Designing a nanobody against an HxsD-like protein

The target is an HxsD-like protein from Lachnospiraceae bacteria, and the sequence used here may be just one domain of it.

Target sequence: MNRMTLQKEIYPKSAIEETIQAFSRIAKIHMEEEKENYYSLTFEQCLADPQRTMDEFGNYVLAETIRAAGGMYD

The binder is a nanobody of 116 residues, with the starting sequence: QVQLVESGGGLVQPGGRLRLSCAASGFTDSIVYTQWYRQSPGTERELVAAIWIRSGSADYGDSVKGRFTISRDNAKTTVYLEMNSLKPEDTATYYCSALDSAGEYWGRGTQVTVSS

Structure prediction before any mutation:
Amino acid sequence: MNRMTLQKEIYPKSAIEETIQAFSRIAKIHMEEEKENYYSLTFEQCLADPQRTMDEFGNYVLAETIRAAGGMYD
Amino acid sequence: QVQLVESGGGLVQPGGRLRLSCAASGFTDSIVYTQWYRQSPGTERELVAAIWIRSGSADYGDSVKGRFTISRDNAKTTVYLEMNSLKPEDTATYYCSALDSAGEYWGRGTQVTVSS
């Protein structure tokens, strides 16, 4: 199955959820929180190549995580 | 408010070239993924090309590989489709579609006609 993991220490759940929403027309993405240290995401029905989709998802969620940490609010 | 506007379509002879543009405005979030589709009368809509806006990585439909190139500008608000070696079977209405964090958006389409 097409799966990736994201460390809970690095990635806020909100950044992941925003990225899932952004990709909702691109793939069917399920998130599991079964492990203490990481989220596990599965990708189904990808419009593009699944590995490329997962790589682009990772790039997007990292960017959202950095943006949230830098905050416009400051 | 949110708009996608295609341009660059027209009439061209076989073997010719055209460059389509898809200009995005009114988006509050970064566009993630932009696609070109085409549809001719009596057929189903066909994916032509797609681009991941942040990375610039591209995917192409089998019927256009090697002839068409998708790209985006530095501001990542306009996506281009450069069409070379055009054939009569490329005749269609070409639509762009863009995805951001809020949803999916479509342009009205631009007509491409390849005929002698």

The site is mostly helical. It takes in target residues Gln21 to Ile26, a second stretch running from Arg52 to Glu64, and the loop residues Leu47 and Ala48. Both chains are numbered sequentially, so nanobody positions do not follow an antibody numbering scheme.

All structures and binding changes below are computational predictions, not experimental observations. Each design is made from, and compared with, the best one so far, called the reference. Substitutions are always in the binder, in its loops CDR1, CDR2 and CDR3.

1. What happens when Tyr33 is changed to Phe? This CDR1 tyrosine lies against the target's Ile26 and Leu47. Result: the design is inferior by the score, and the starting sequence remains the reference. The model cannot place the variant on the target with confidence. Phenylalanine keeps the ring and lacks only the hydroxyl, so that group appears to matter, although the tyrosine's contacts do not show why.

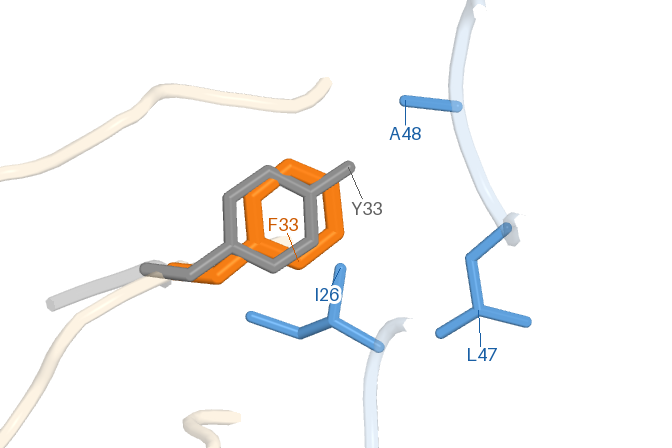
Tyr33 to Phe beside target Ile26, Leu47 and Ala48, with the old side chain in gray, the new one in orange and target residues in blue. Each close-up shows one of several predicted models, with close polar atoms joined by dashes; the text counts only contacts that most of the models share.

2. How does the binder respond to Arg54 to Met together with Ser55 to Tyr? In CDR2, Arg54 rests on the target's Tyr60, and Ser55 forms a hydrogen bond with the target's Glu56. Result: the pair is predicted to impair binding and is dropped. No reliable pose emerges. Removing a positive charge and putting a bulky ring in place of a small hydrogen-bond donor could each be costly on this acidic helix, but their effects cannot be separated.

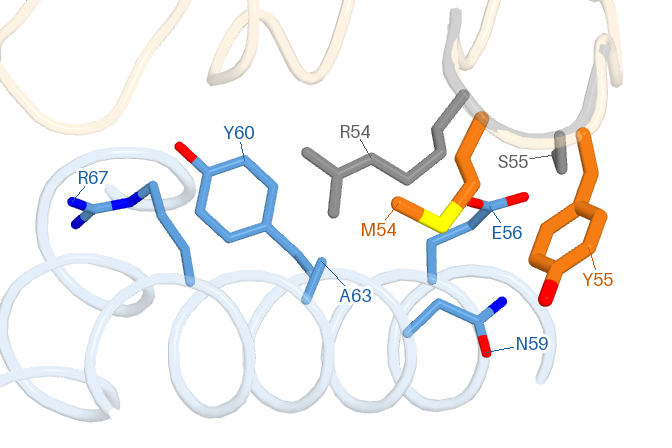
Arg54 to Met and Ser55 to Tyr, with target Glu56, Asn59, Tyr60, Ala63 and Arg67.

3. What follows from Ser55 to Asn combined with Ala102 to Val? Ser55 is the hydrogen-bond partner of target Glu56, while Ala102 in CDR3 has no lasting contact with the target. Result: the combination is predicted to be severely damaging, and the reference stands. The binder's position becomes uncertain. Asparagine can donate hydrogen bonds but may not reproduce the geometry of the shorter serine, and a branched valine might equally disturb CDR3.

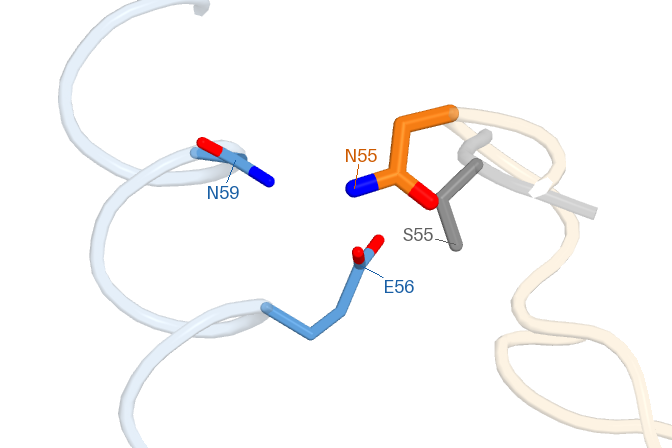
Ser55 to Asn, with target Glu56 and Asn59.

4. What is the effect of Trp52 to Leu plus Leu99 to Val? Trp52 in CDR2 touches the target's Phe23, Ile26, Arg52, Thr53 and Glu56, spanning both helical stretches. Leu99 in CDR3 meets target Ile26. Result: this design is far inferior by the score and is set aside. It has no dependable pose. Both side chains stay hydrophobic but shrink, which probably leaves space unfilled around target Ile26, though this design alone cannot apportion the loss.

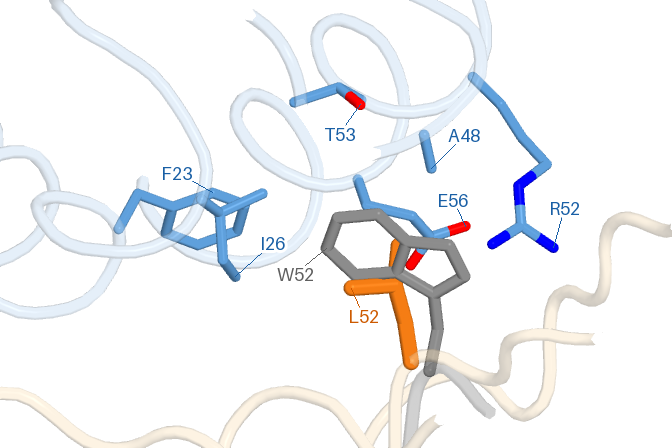
Trp52 to Leu, with target Phe23, Ile26, Ala48, Arg52, Thr53 and Glu56.

5. What does Ser57 to Arg do? This CDR2 serine only grazes the target's Arg52 and Glu56. Result: the modelled interface improves, and the design becomes the reference. Arg57 packs against target Arg52 despite their like charges, while binder Ser101 loses its contact with target Ala22. Arginines can stack on one another, and the nearby acidic Asp55 and Glu56 of the target may offset the repulsion.

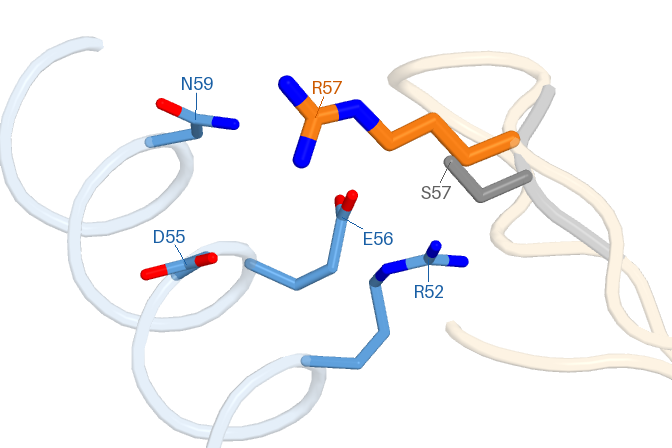
Ser57 to Arg, with target Arg52, Asp55, Glu56 and Asn59.

6. How does Arg57 to Ile compare? The binder's arginine lies against target Arg52, with the two positive charges close together. Result: the substitution is predicted to be damaging, so Arg57 stays. Isoleucine still packs on target Arg52 and removes the like-charge pairing. Binder Val32 even gains packing and a backbone hydrogen bond with target Tyr60, and binder Leu99 settles against target Ile26. These contacts do not explain the decline, but it suggests that arginine offers more than packing, perhaps a charge suited to the acidic neighbors.

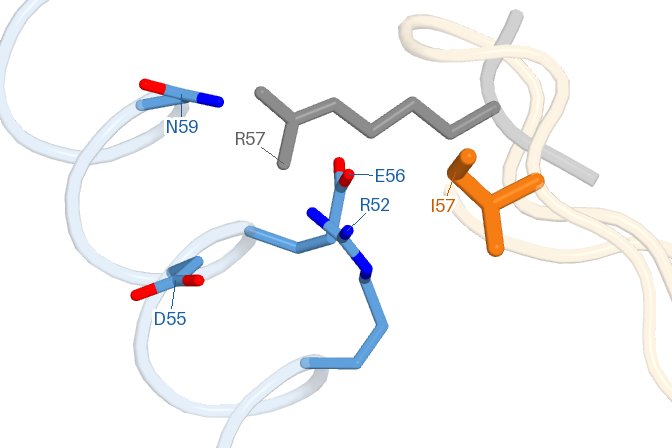
Arg57 to Ile, with target Arg52, Asp55, Glu56 and Asn59.

7. What comes of Tyr33 to Gly along with Ser101 to Ala? Tyr33 covers target Ile26 and Leu47, and Ser101 in CDR3 now touches target Gln21. Result: the modelled interface deteriorates sharply, and neither substitution is kept. The model finds no convincing placement. Deleting the whole tyrosine side chain is the likelier cause, since even phenylalanine falls short there, but the alanine is not tested alone.

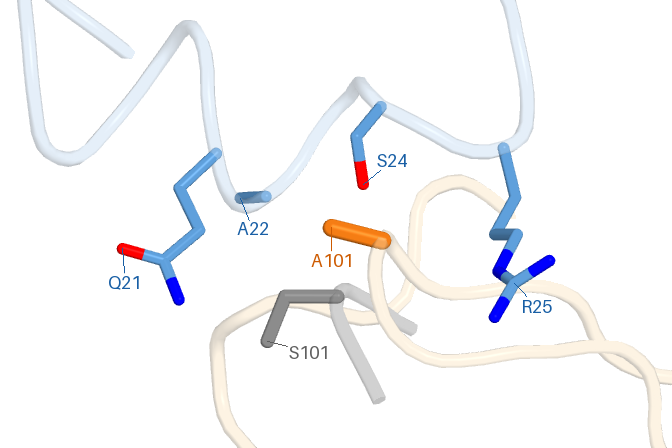
Ser101 to Ala, with the variant laid onto the earlier design's pose beside target Gln21, Ala22, Ser24 and Arg25.

8. What happens with Trp52 to Met alone? The tryptophan reaches from target Phe23 and Ile26 across to Arg52, Thr53 and Glu56. Result: methionine is predicted to impair binding greatly, and the reference is unchanged. The pose is no longer trustworthy. Methionine is hydrophobic and flexible, but it presumably cannot fill the space of a broad, flat double ring.

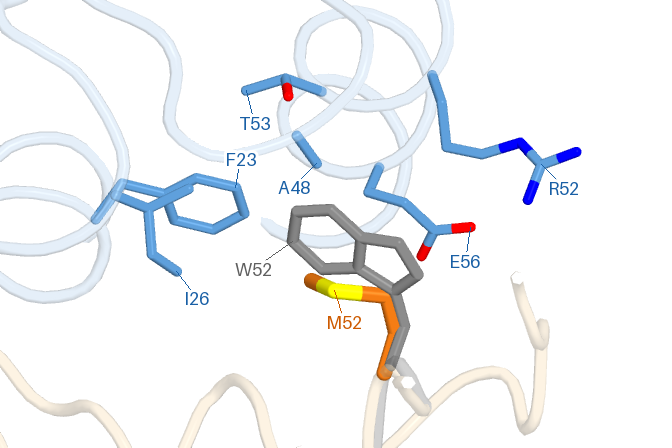
Trp52 to Met, with the variant laid onto the earlier design's pose beside target Phe23, Ile26, Ala48, Arg52, Thr53 and Glu56.

9. And what of Trp52 to His? This puts a different aromatic side chain where tryptophan sits between the target's Phe23 and Ile26 and its Arg52, Thr53 and Glu56. Result: by the score the design is much inferior, and Trp52 is retained. It cannot be positioned with any certainty. Histidine is smaller and more polar, so together with the methionine result it suggests that the site needs tryptophan's size as well as its hydrophobic surface.

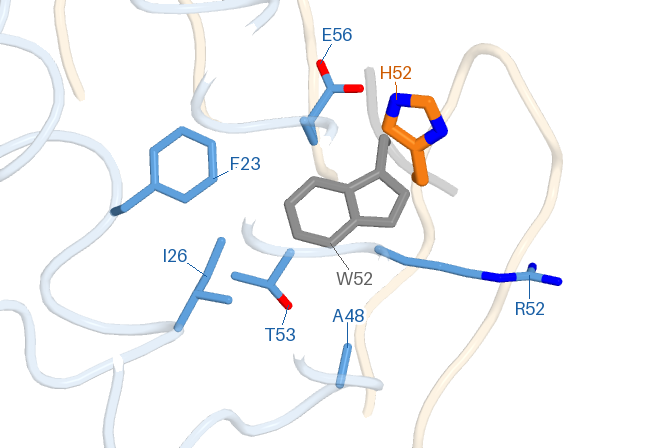
Trp52 to His, with target Phe23, Ile26, Ala48, Arg52, Thr53 and Glu56.

10. How does Arg54 to Thr affect the interface? In the current reference, Arg54 packs against and hydrogen-bonds to target Tyr60, and forms a salt bridge with target Glu64. Result: the modelled interface deteriorates, so the arginine remains. Threonine only brushes Tyr60 and loses both polar interactions, although binder Leu99 gains contact with target Ile26. This position seems to need reach and positive charge, which would also fit the decline in the design carrying methionine here.

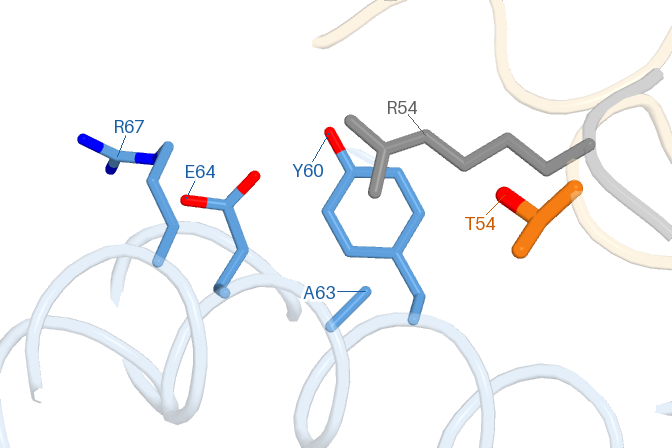
Arg54 to Thr, with target Tyr60, Ala63, Glu64 and Arg67.

11. What does Ser101 to Gly bring about? The serine sits in CDR3 against target Gln21. Result: glycine is predicted to be advantageous, and this design takes over as the reference. Gly101 forms backbone hydrogen bonds with target Gln21 and Ser24, and binder Val32 gains packing on target Tyr60. With no side chain and more backbone freedom, the loop can probably approach the helix more closely.

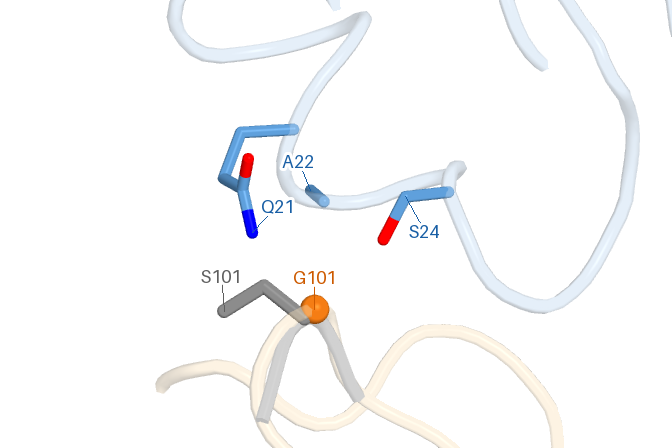
Ser101 to Gly, with target Gln21, Ala22 and Ser24.

12. How does Leu99 to His fare? Leu99 now makes only slight contact with the target's Arg25, Ile26 and Leu47. Result: the design is inferior by the score and goes no further. Histidine packs against those same residues more fully, but binder Val32 loses its contact with target Tyr60. A polar ring may be a poor match for the aliphatic Ile26 and Leu47, so more contact need not mean a better fit.

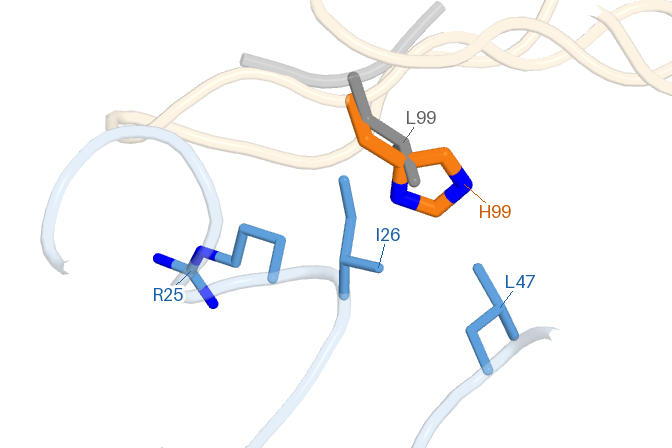
Leu99 to His, with target Arg25, Ile26 and Leu47.

13. What is the consequence of Glu104 to Thr? This CDR3 glutamate is at the fringe of the interface, just reaching target Arg25. Result: the substitution is predicted to be tolerated, with essentially no change, and the reference keeps Glu104. Threonine touches Arg25 just as lightly, and binder Leu99 gains packing on that arginine. The opposite charges of the glutamate and the arginine apparently contribute little at so marginal a contact.

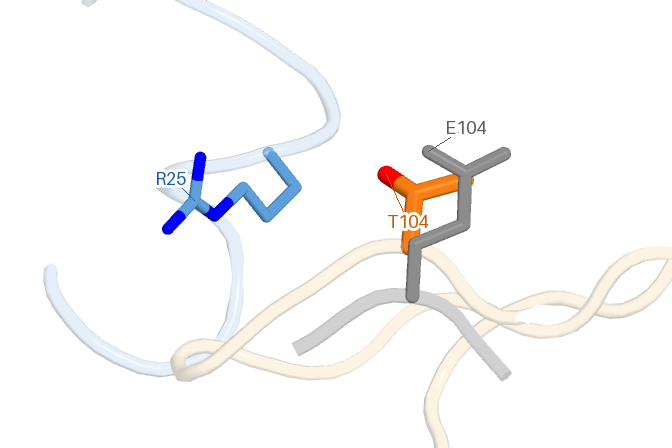
Glu104 to Thr, with target Arg25.

14. What happens when Val32 becomes Leu? This CDR1 valine nestles among the target's Ala22, Phe23, Ile26 and Tyr60. Result: leucine is predicted to impair binding, and Val32 is kept. Leucine touches the same residues, and binder Tyr33 adds a contact with target Ala48, so the contacts give no clear cause. The compact valine may simply suit the shape of this hydrophobic patch better.

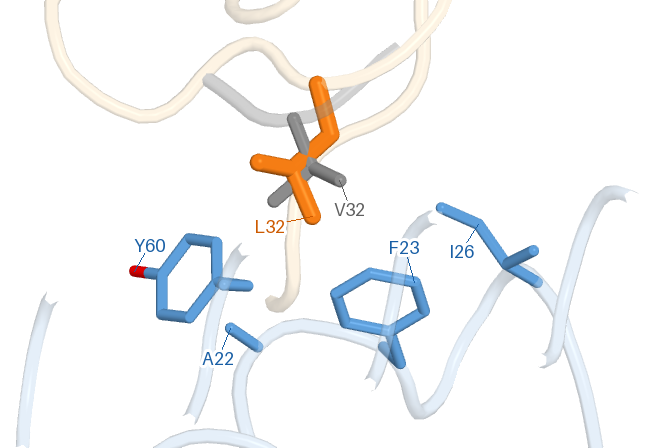
Val32 to Leu, with target Ala22, Phe23, Ile26 and Tyr60.

15. What is the outcome of Asp59 to Tyr? This aspartate at the end of CDR2 forms a salt bridge with target Arg52. Result: tyrosine is predicted to be highly damaging and is not adopted. The model no longer settles on a binding pose. A neutral ring cannot make the salt bridge, which may be especially important with the binder's own Arg57 so close to target Arg52.

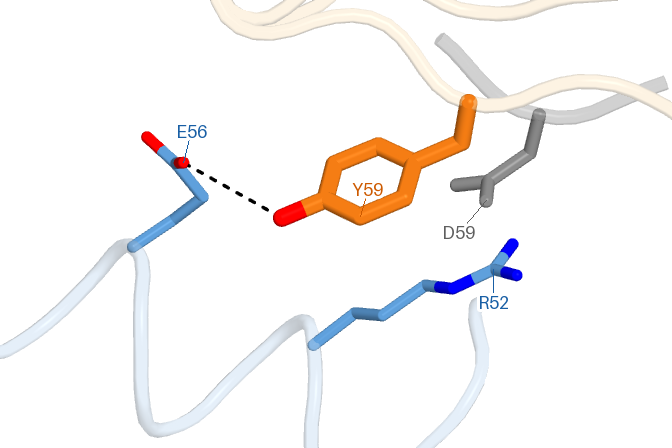
Asp59 to Tyr, with target Arg52 and Glu56.

16. What do Leu99 to Ile and Asp100 to Ser do together? Both CDR3 residues touch the target only lightly, Leu99 at Arg25, Ile26 and Leu47, and Asp100 at Ala22 and Arg25. Result: the design is superior by the score and becomes the reference. Ile99 packs on target Arg25 and Ile26, while Ser100 remains peripheral. Binder Gly101 trades its backbone hydrogen bond with target Ser24 for one with Arg25. Binder Arg54 gains contact with target Ala63, and binder Val32 loses target Tyr60. The loop may sit better with an aliphatic side chain branched near the backbone, but neither substitution can be credited alone.

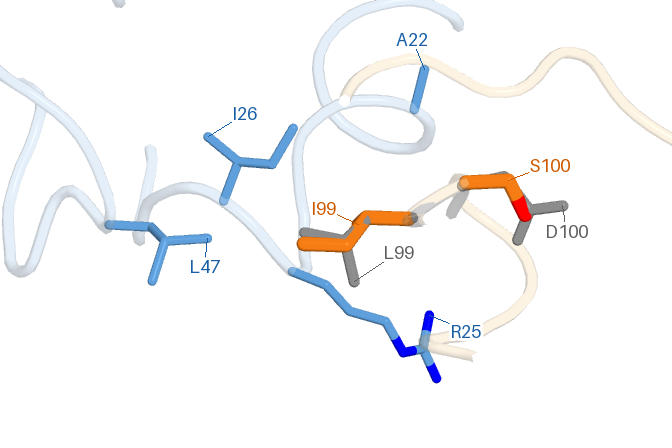
Leu99 to Ile and Asp100 to Ser, with target Ala22, Arg25, Ile26 and Leu47.

Design 16 is the best overall. It carries Ser57 to Arg, Leu99 to Ile, Asp100 to Ser and Ser101 to Gly, and is far superior to the start by the score. Its interface is modelled with confidence, and in it binder Arg57 also forms a salt bridge with target Glu56.

Final sequence: QVQLVESGGGLVQPGGRLRLSCAASGFTDSIVYTQWYRQSPGTERELVAAIWIRSGRADYGDSVKGRFTISRDNAKTTVYLEMNSLKPEDTATYYCSAISGAGEYWGRGTQVTVSS

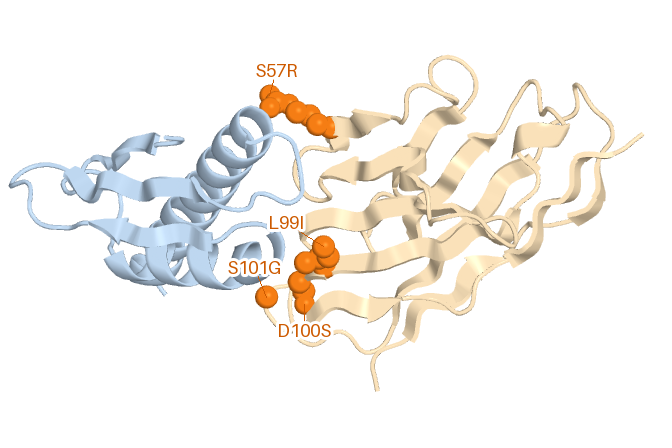
The whole final complex, with the target in pale blue, the binder in pale orange and the side chains that differ from the start as orange spheres.

For this target, the predictions favor a closely fitted hydrophobic center over its Ala22, Phe23, Ile26 and Leu47. The binder supplies this with the large ring of Trp52, the compact Val32 and Tyr33 with its hydroxyl intact. Along the target's Arg52 to Glu64 stretch, they favor polar partners in CDR2: Asp59 for target Arg52, Ser55 and Arg57 for target Glu56, and the long Arg54 for target Tyr60 and its surroundings. In CDR3 they favor Gly101, whose backbone hydrogen-bonds to the target's Gln21 helix, and Ile99 paired with Ser100, while position 104 accepts either glutamate or threonine. On the same computed evidence, the binder changes to avoid are smaller side chains at 52, loss of the hydroxyl at 33, leucine at 32, histidine at 99 and removal of the charges at 54, 57 or 59.